Client: Which surface does this nanobody cover? Its target is a DUF1934 domain-containing protein from an Oscillospiraceae bacterium.

Target: MSKKEAVISIKGTQFVDEQSDATELSVVGTLKKTDKGFVIEYDDYESVTGGKTVIALGDGALLMTRYGDITTEMYFKEGERSNSEYSTPYGNMTVGIYTVQLAYAEGENAVTVLLEYNIDFNSGFAARNILEISVNIKN

Starting nanobody: DVQLQASGGGSVQAGGSLRLSCVASQNILIFYQMGWYRQVPGSQRERVALINPFFISYAGSVEGRFTISRDNAKNSIYLQMNNLKPEDSAVYYCRADNEGGYWGQGTQVTVSS

Co-folded model of the target and the binder:
């Protein structure tokens, strides 16, 4: 159950209004197998979070925690809506997430994740997101 | 009441770099999302980059070449544009989202081949 060094490749596609946007990231991080799934960890100081990301998979759910200027937690379970409130220095932000699809698979030295979700803010912003994660254990 | 001032545009040869800046008159933490847009005359504004507390995204045409960043202490967002191409020539605008969109004045970027 020890952490293993891995190359983590993430492709994000976001659909806002009539336009799609894309983000790609490739970093070295870790993969740890747990009793019920996996934990993926990496640092990305060029992202909006500017820090550590932890992705916990198990029991058909994904919890993404990002440690940056504020800590964000996003919970994903296919077919479910979750709501969270985040305090900022200037007020609260309510974030809604509806998980359209969550699928993941384990290979010999790899994990793949497909996550599709809708996110909305209490200000009315809304987007559909597709996140494709590939984790490959180094050597 | 919110003013956004974009700057840093100019003329550059293909392959060159520019860094755009957008300074807000208010503390930008009240905006959950900020972004860069560009417009060529006769076309609609195109979203180039977005930044919010949960993600950053880029238009496919600039991904890997442009980097958006946010400096809350300076009330600013930036767009680092590397490996510029003639098709990147446009007026660039910054936008801040709250319960409505606020647009900055544009800054012209011209990339010559």

Consultant: It covers several strands and adjoining loops, where methionines and aromatic residues lie alongside a more polar stretch. All structures and binding outcomes here are computed rather than measured. Numbering is sequential along each chain, not by an antibody scheme.

Client: The first trial is S57T in CDR2, where serine hydrogen-bonds to target D21. Is predicted binding up, down or flat?

Consultant: Down, with no reliable pose. Threonine's extra methyl may fit poorly in these surroundings. The start remains the incumbent, the design to beat.

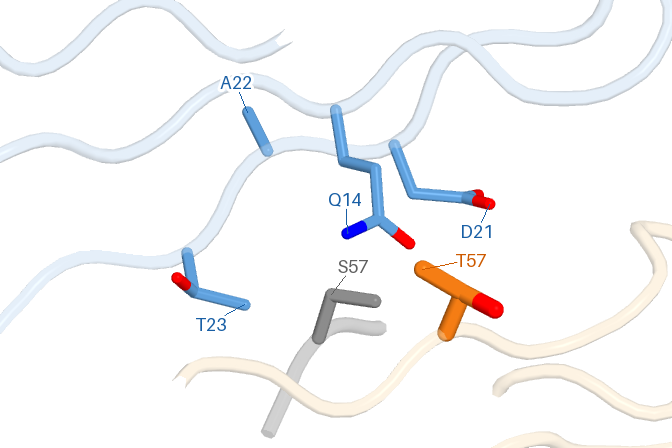
S57T near target Q14 and D21, with the old side chain gray, the new orange and target residues blue. Each close-up shows one of several predicted models, with close polar atoms joined by dashes; the text goes by what most predictions agree on, which may be fewer bonds.

Client: Binder L29 in CDR1 touches target Y90, while F54 in CDR2 nestles among target M74, Y86, M93, V95 and F121. Does L29G with F54Y enhance predicted affinity?

Consultant: No, it diminishes it, and the pose is uncertain. Lost leucine packing or a hydroxyl in a greasy pocket could be responsible.

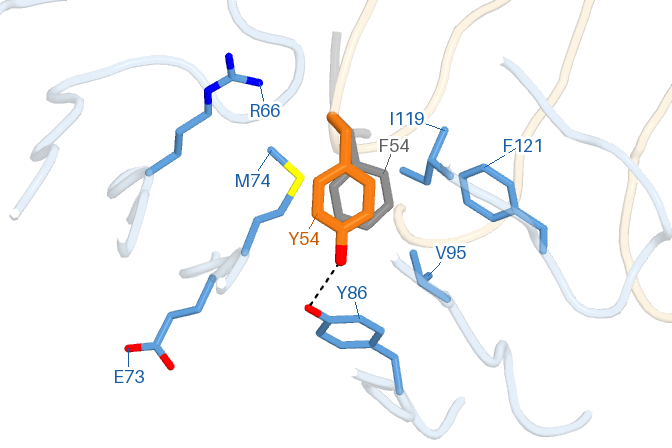
F54Y among target M74, Y86, V95 and F121.

Client: Next come Y32Q, I51W and F54Q. Besides F54's pocket, this involves Y32's hydrogen bond to target S123 and I51's contact with target V48. Is the variant predicted to bind less well?

Consultant: Yes, less well. No dependable pose emerges. Replacing aromatic rings with glutamine plausibly costs packing, though the bulky tryptophan could also interfere.

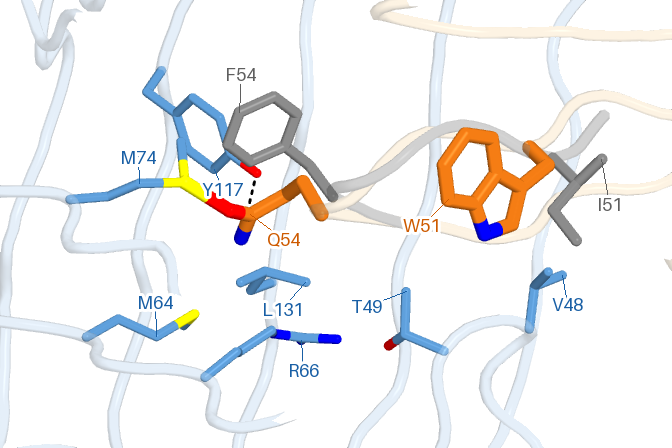
F54Q and I51W near target V48, R66 and M74.

Client: Binder Y32, in CDR1, also rests against target M93, F121 and F125. Where does modelled binding go after Y32F alone?

Consultant: Probably down, so the start stays. The pose is unresolved, but losing the hydroxyl may cost the bond to target S123.

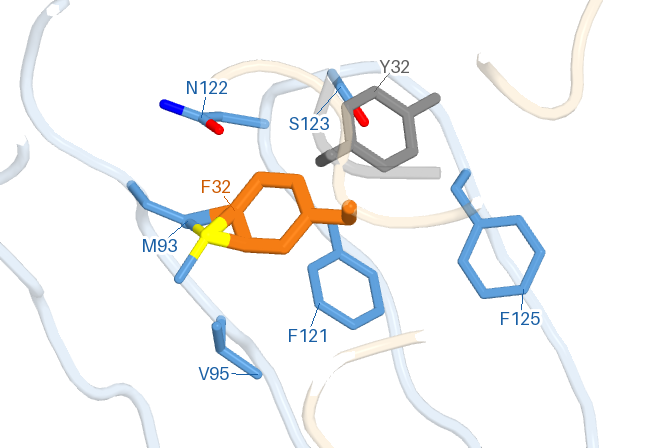
Y32F beside target M93, F121 and S123.

Client: Its CDR1 neighbor Q33 touches target F125. Does Q33P show enhanced predicted affinity?

Consultant: Yes, enhanced, and it becomes the incumbent. Proline meets target F121 as well as F125, and its nonpolar ring likely suits both. Binder F31 and D97 gain packing, while I30 leaves target Y90 and binder S57 loses its bond to target D21.

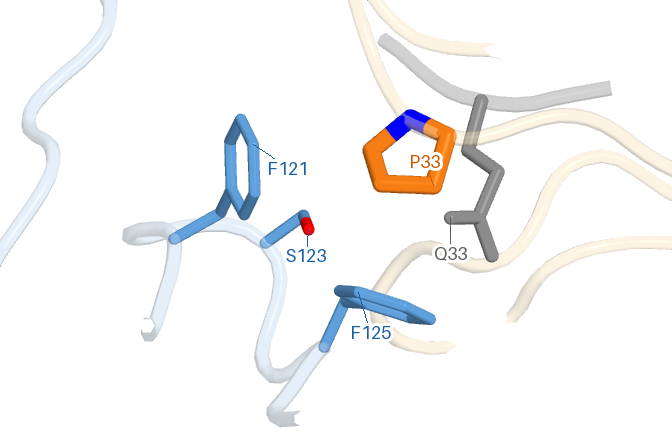
Q33P beside target F121 and F125.

Client: Now I56V and S57T in CDR2, with D97E in CDR3. I56 contacts target T23 and S47, S57 now bonds to target Q14, and D97 contacts target S123 and F125. Is weaker binding predicted?

Consultant: No, stronger, and all three carry forward. V56 shifts its packing to target V48, T57 adds packing on target Q14 and D21, and E97 keeps the aspartate's contacts. The fit may be snugger, but no mutation earns individual credit, and S57T alone loses in the starting design.

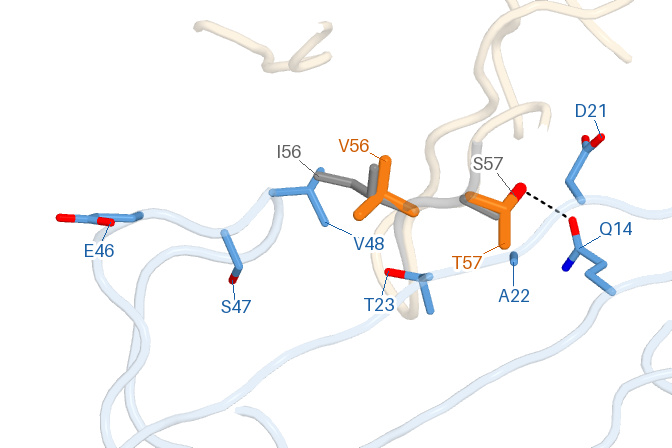
S57T and I56V near target Q14, D21, T23 and V48.

Client: Binder Y32 now hydrogen-bonds to the target's N122 and N92 backbone, and touches its S123. After Y32Q, is predicted binding up, down or flat?

Consultant: Down. Glutamine finds no lasting contact, perhaps lacking the reach, and binder V56 and Y58 lose their backbone bonds to the target.

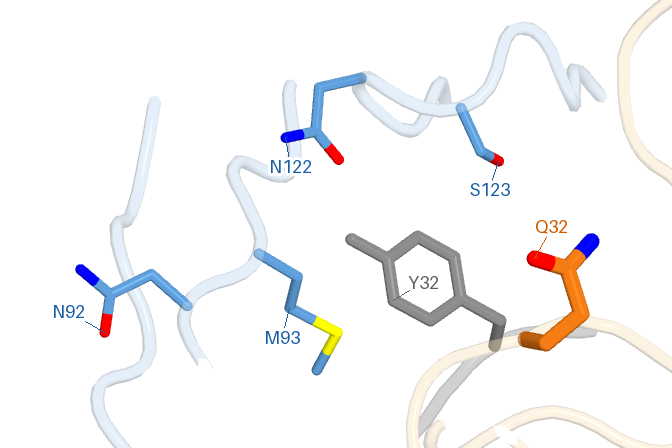
Y32Q near target N92, N122 and S123.

Client: F55 in CDR2 lies against target Q14 and I119. Does F55S enhance computed affinity?

Consultant: No, it is comparable, and the incumbent stays. Serine only grazes the target, but binder P53 and F54 gain packing, which may compensate.

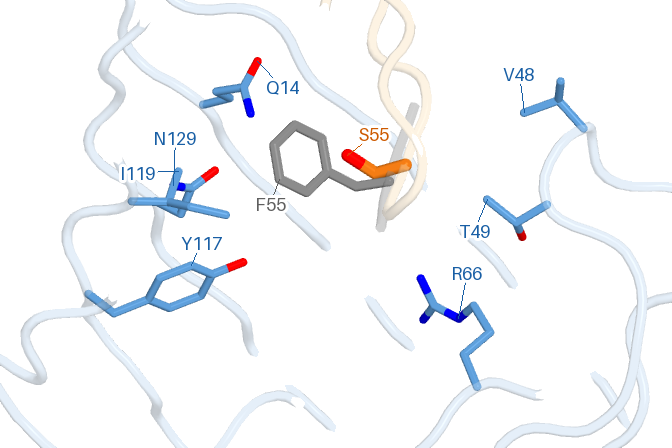
F55S near target Q14, T49, R66 and I119.

Client: I30 in CDR1 has no steady partner. Is I30Y expected to bind less well?

Consultant: Yes, less well. Tyrosine reaches target I70 and Y90, so the contacts don't explain the loss.

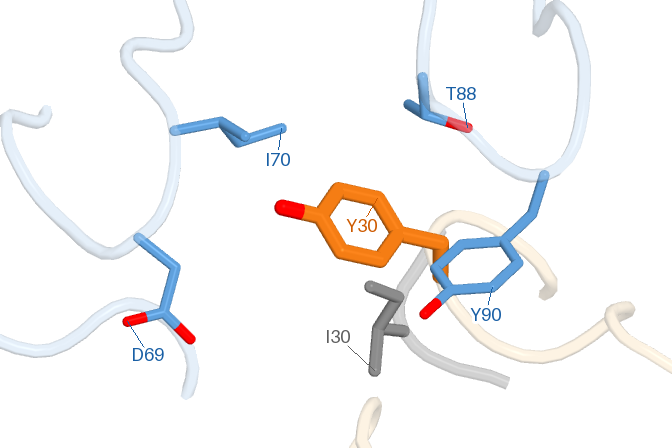
I30Y beside target I70 and Y90.

Client: Take Y32F, V56I and G101S together. Y32 bonds to target N92 and N122, V56 contacts target T23 and V48, and G101 in CDR3 has no stable contact. Which way does predicted binding move?

Consultant: Down. F32 and I56 merely brush the target, and S101 stays unengaged. Lost hydrogen bonds, including binder Y58's to target A22, are the likely cost.

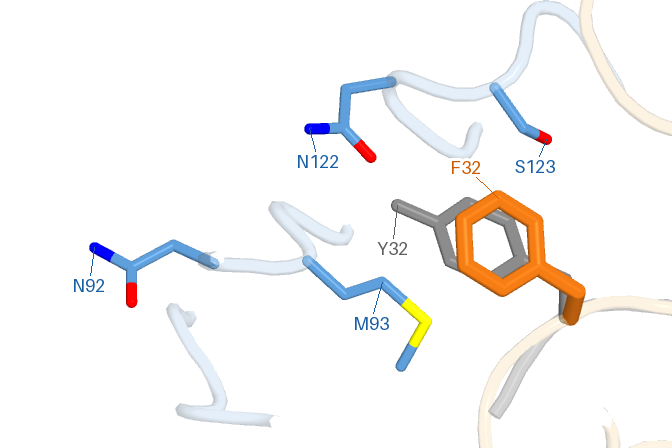
Y32F near target N92, M93 and N122.

Client: And Y32F alone, at the tyrosine bonding to target N92 and N122? Is predicted affinity enhanced?

Consultant: No, diminished. The ring still touches target S123, but both bonds vanish, suggesting that the hydroxyl matters.

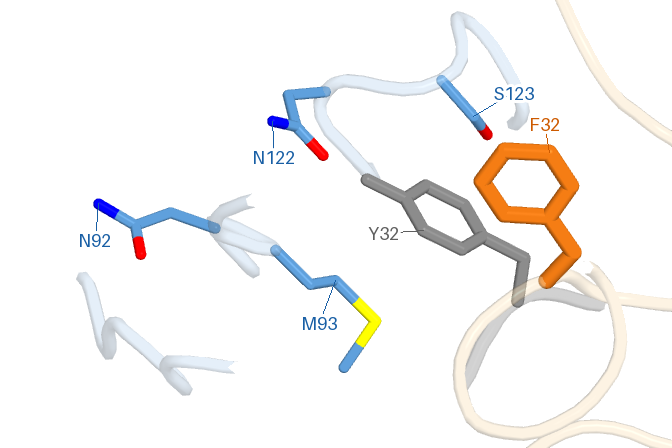
Y32F beside target N92, N122 and S123.

Client: E99 in CDR3 pairs backbone to backbone with target S123. Is E99L modelled to bind less well?

Consultant: Yes, less well. That bond disappears, as does binder V56's to target T23. Leucine has the same backbone groups, so it presumably shifts the loop or the pose.

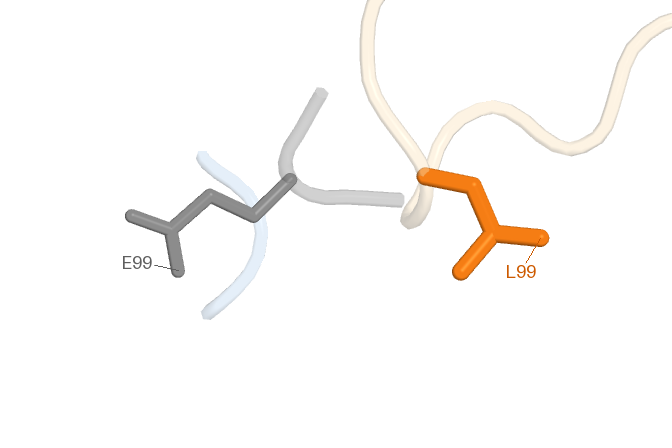
E99L, with the old binder laid onto the new pose.

Client: Now I30Y with N52S. I30 still lacks a partner, and N52 in CDR2 touches target F121. Is predicted binding up, down or flat?

Consultant: Up, and both join the incumbent. Y30 spreads over target I70, T88, P89 and Y90, while S52 keeps target F121. Since I30Y alone loses, N52S makes the difference here, perhaps by letting the loops settle around a smaller residue. Its effect without Y30 is unknown.

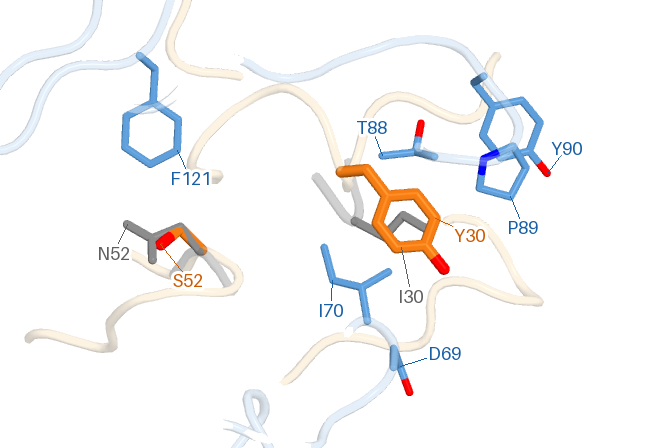
I30Y and N52S near target I70, Y90 and F121.

Client: In CDR2, I51 touches target V48, and T57 engages target Q14 and D21. Does I51T with T57N enhance modelled affinity?

Consultant: No, it is greatly diminished. T51 hardly reaches target V48, N57 switches to target T23, and CDR1 sheds contacts. Lost nonpolar packing and a redirected hydrogen bond may both contribute.

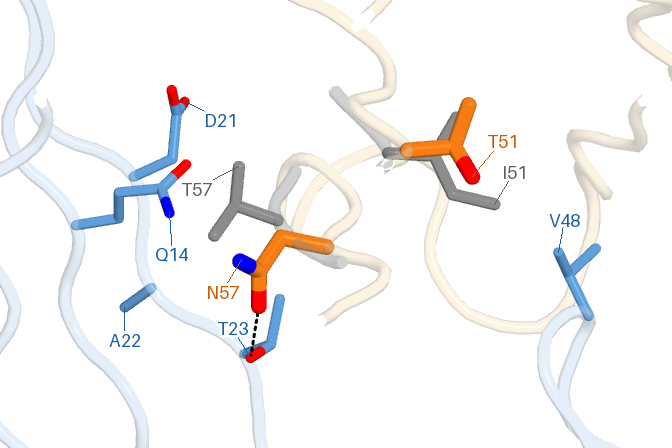
T57N and I51T near target Q14, T23 and V48.

Client: The backbone of binder V56 bonds to target T23. Is V56D predicted to bind less well?

Consultant: No, it is predicted to bind better, and it carries forward. Aspartate keeps that bond and restores contact with target V48. That may help, though no salt bridge appears to explain a preference for charge.

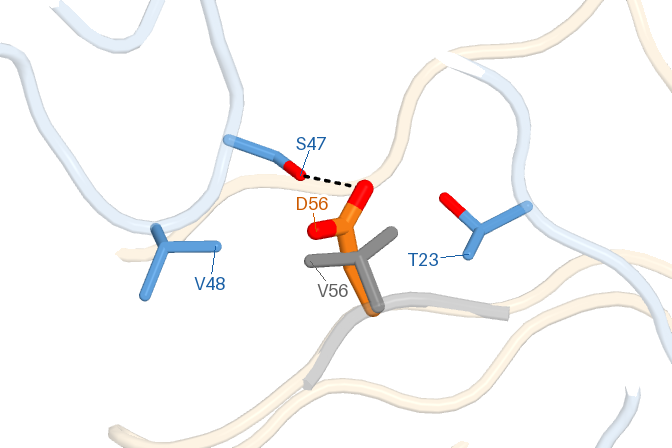
V56D beside target T23, S47 and V48.

Client: Binder Y30 now leans on target I70. After Y30Q, is computed binding up, down or flat?

Consultant: Down. Glutamine holds no steady contact, and CDR2 loses contacts with target D21 through T23, although binder Y32 gains some. The aromatic ring probably suits the target's isoleucine better.

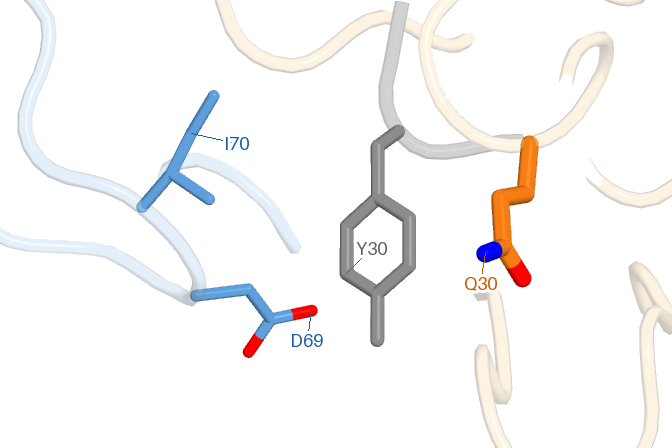
Y30Q near target D69 and I70.

Client: Which design comes out best overall?

Consultant: The one carrying I30Y, Q33P, N52S, I56D, S57T and D97E. It is predicted to bind far better than the start, with a confidently modelled interface.

Final nanobody: DVQLQASGGGSVQAGGSLRLSCVASQNILYFYPMGWYRQVPGSQRERVALISPFFDTYAGSVEGRFTISRDNAKNSIYLQMNNLKPEDSAVYYCRAENEGGYWGQGTQVTVSS

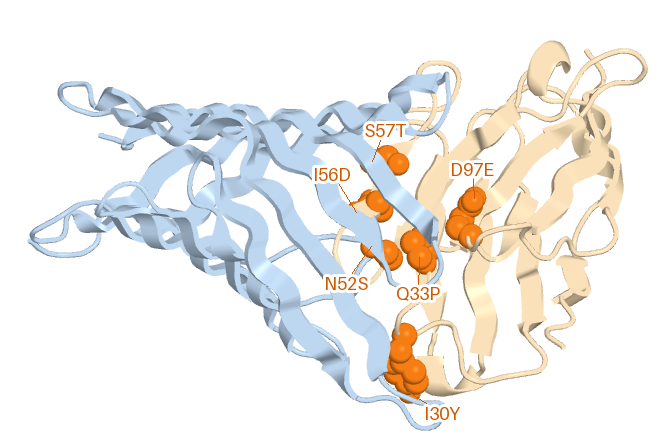
The final complex, target pale blue and binder pale orange, with side chains that differ from the start as orange spheres.

Client: So what does this target want from a binder?

Consultant: The predictions favor nonpolar packing bordered by hydrogen bonds. Binder F54 fills the pocket around target M74, Y86 and M93, and P33 covers target F121 and F125. Tyrosine is favored at binder position 32, and at 30 when accompanied by the small S52.

Along the target's polar strand, binder D56 and Y58 supply backbone bonds, T57 bonds to target Q14, and framework R47 forms a salt bridge with target D21. Binder E97 and E99 hold target S123 through their backbones, while binder position 55 tolerates serine.

The predictions argue against Y32F, Y32Q, Y30Q and E99L. Making binder F54 more polar, replacing I51 or introducing N57 also looks unfavorable, though that evidence comes only from combined mutations.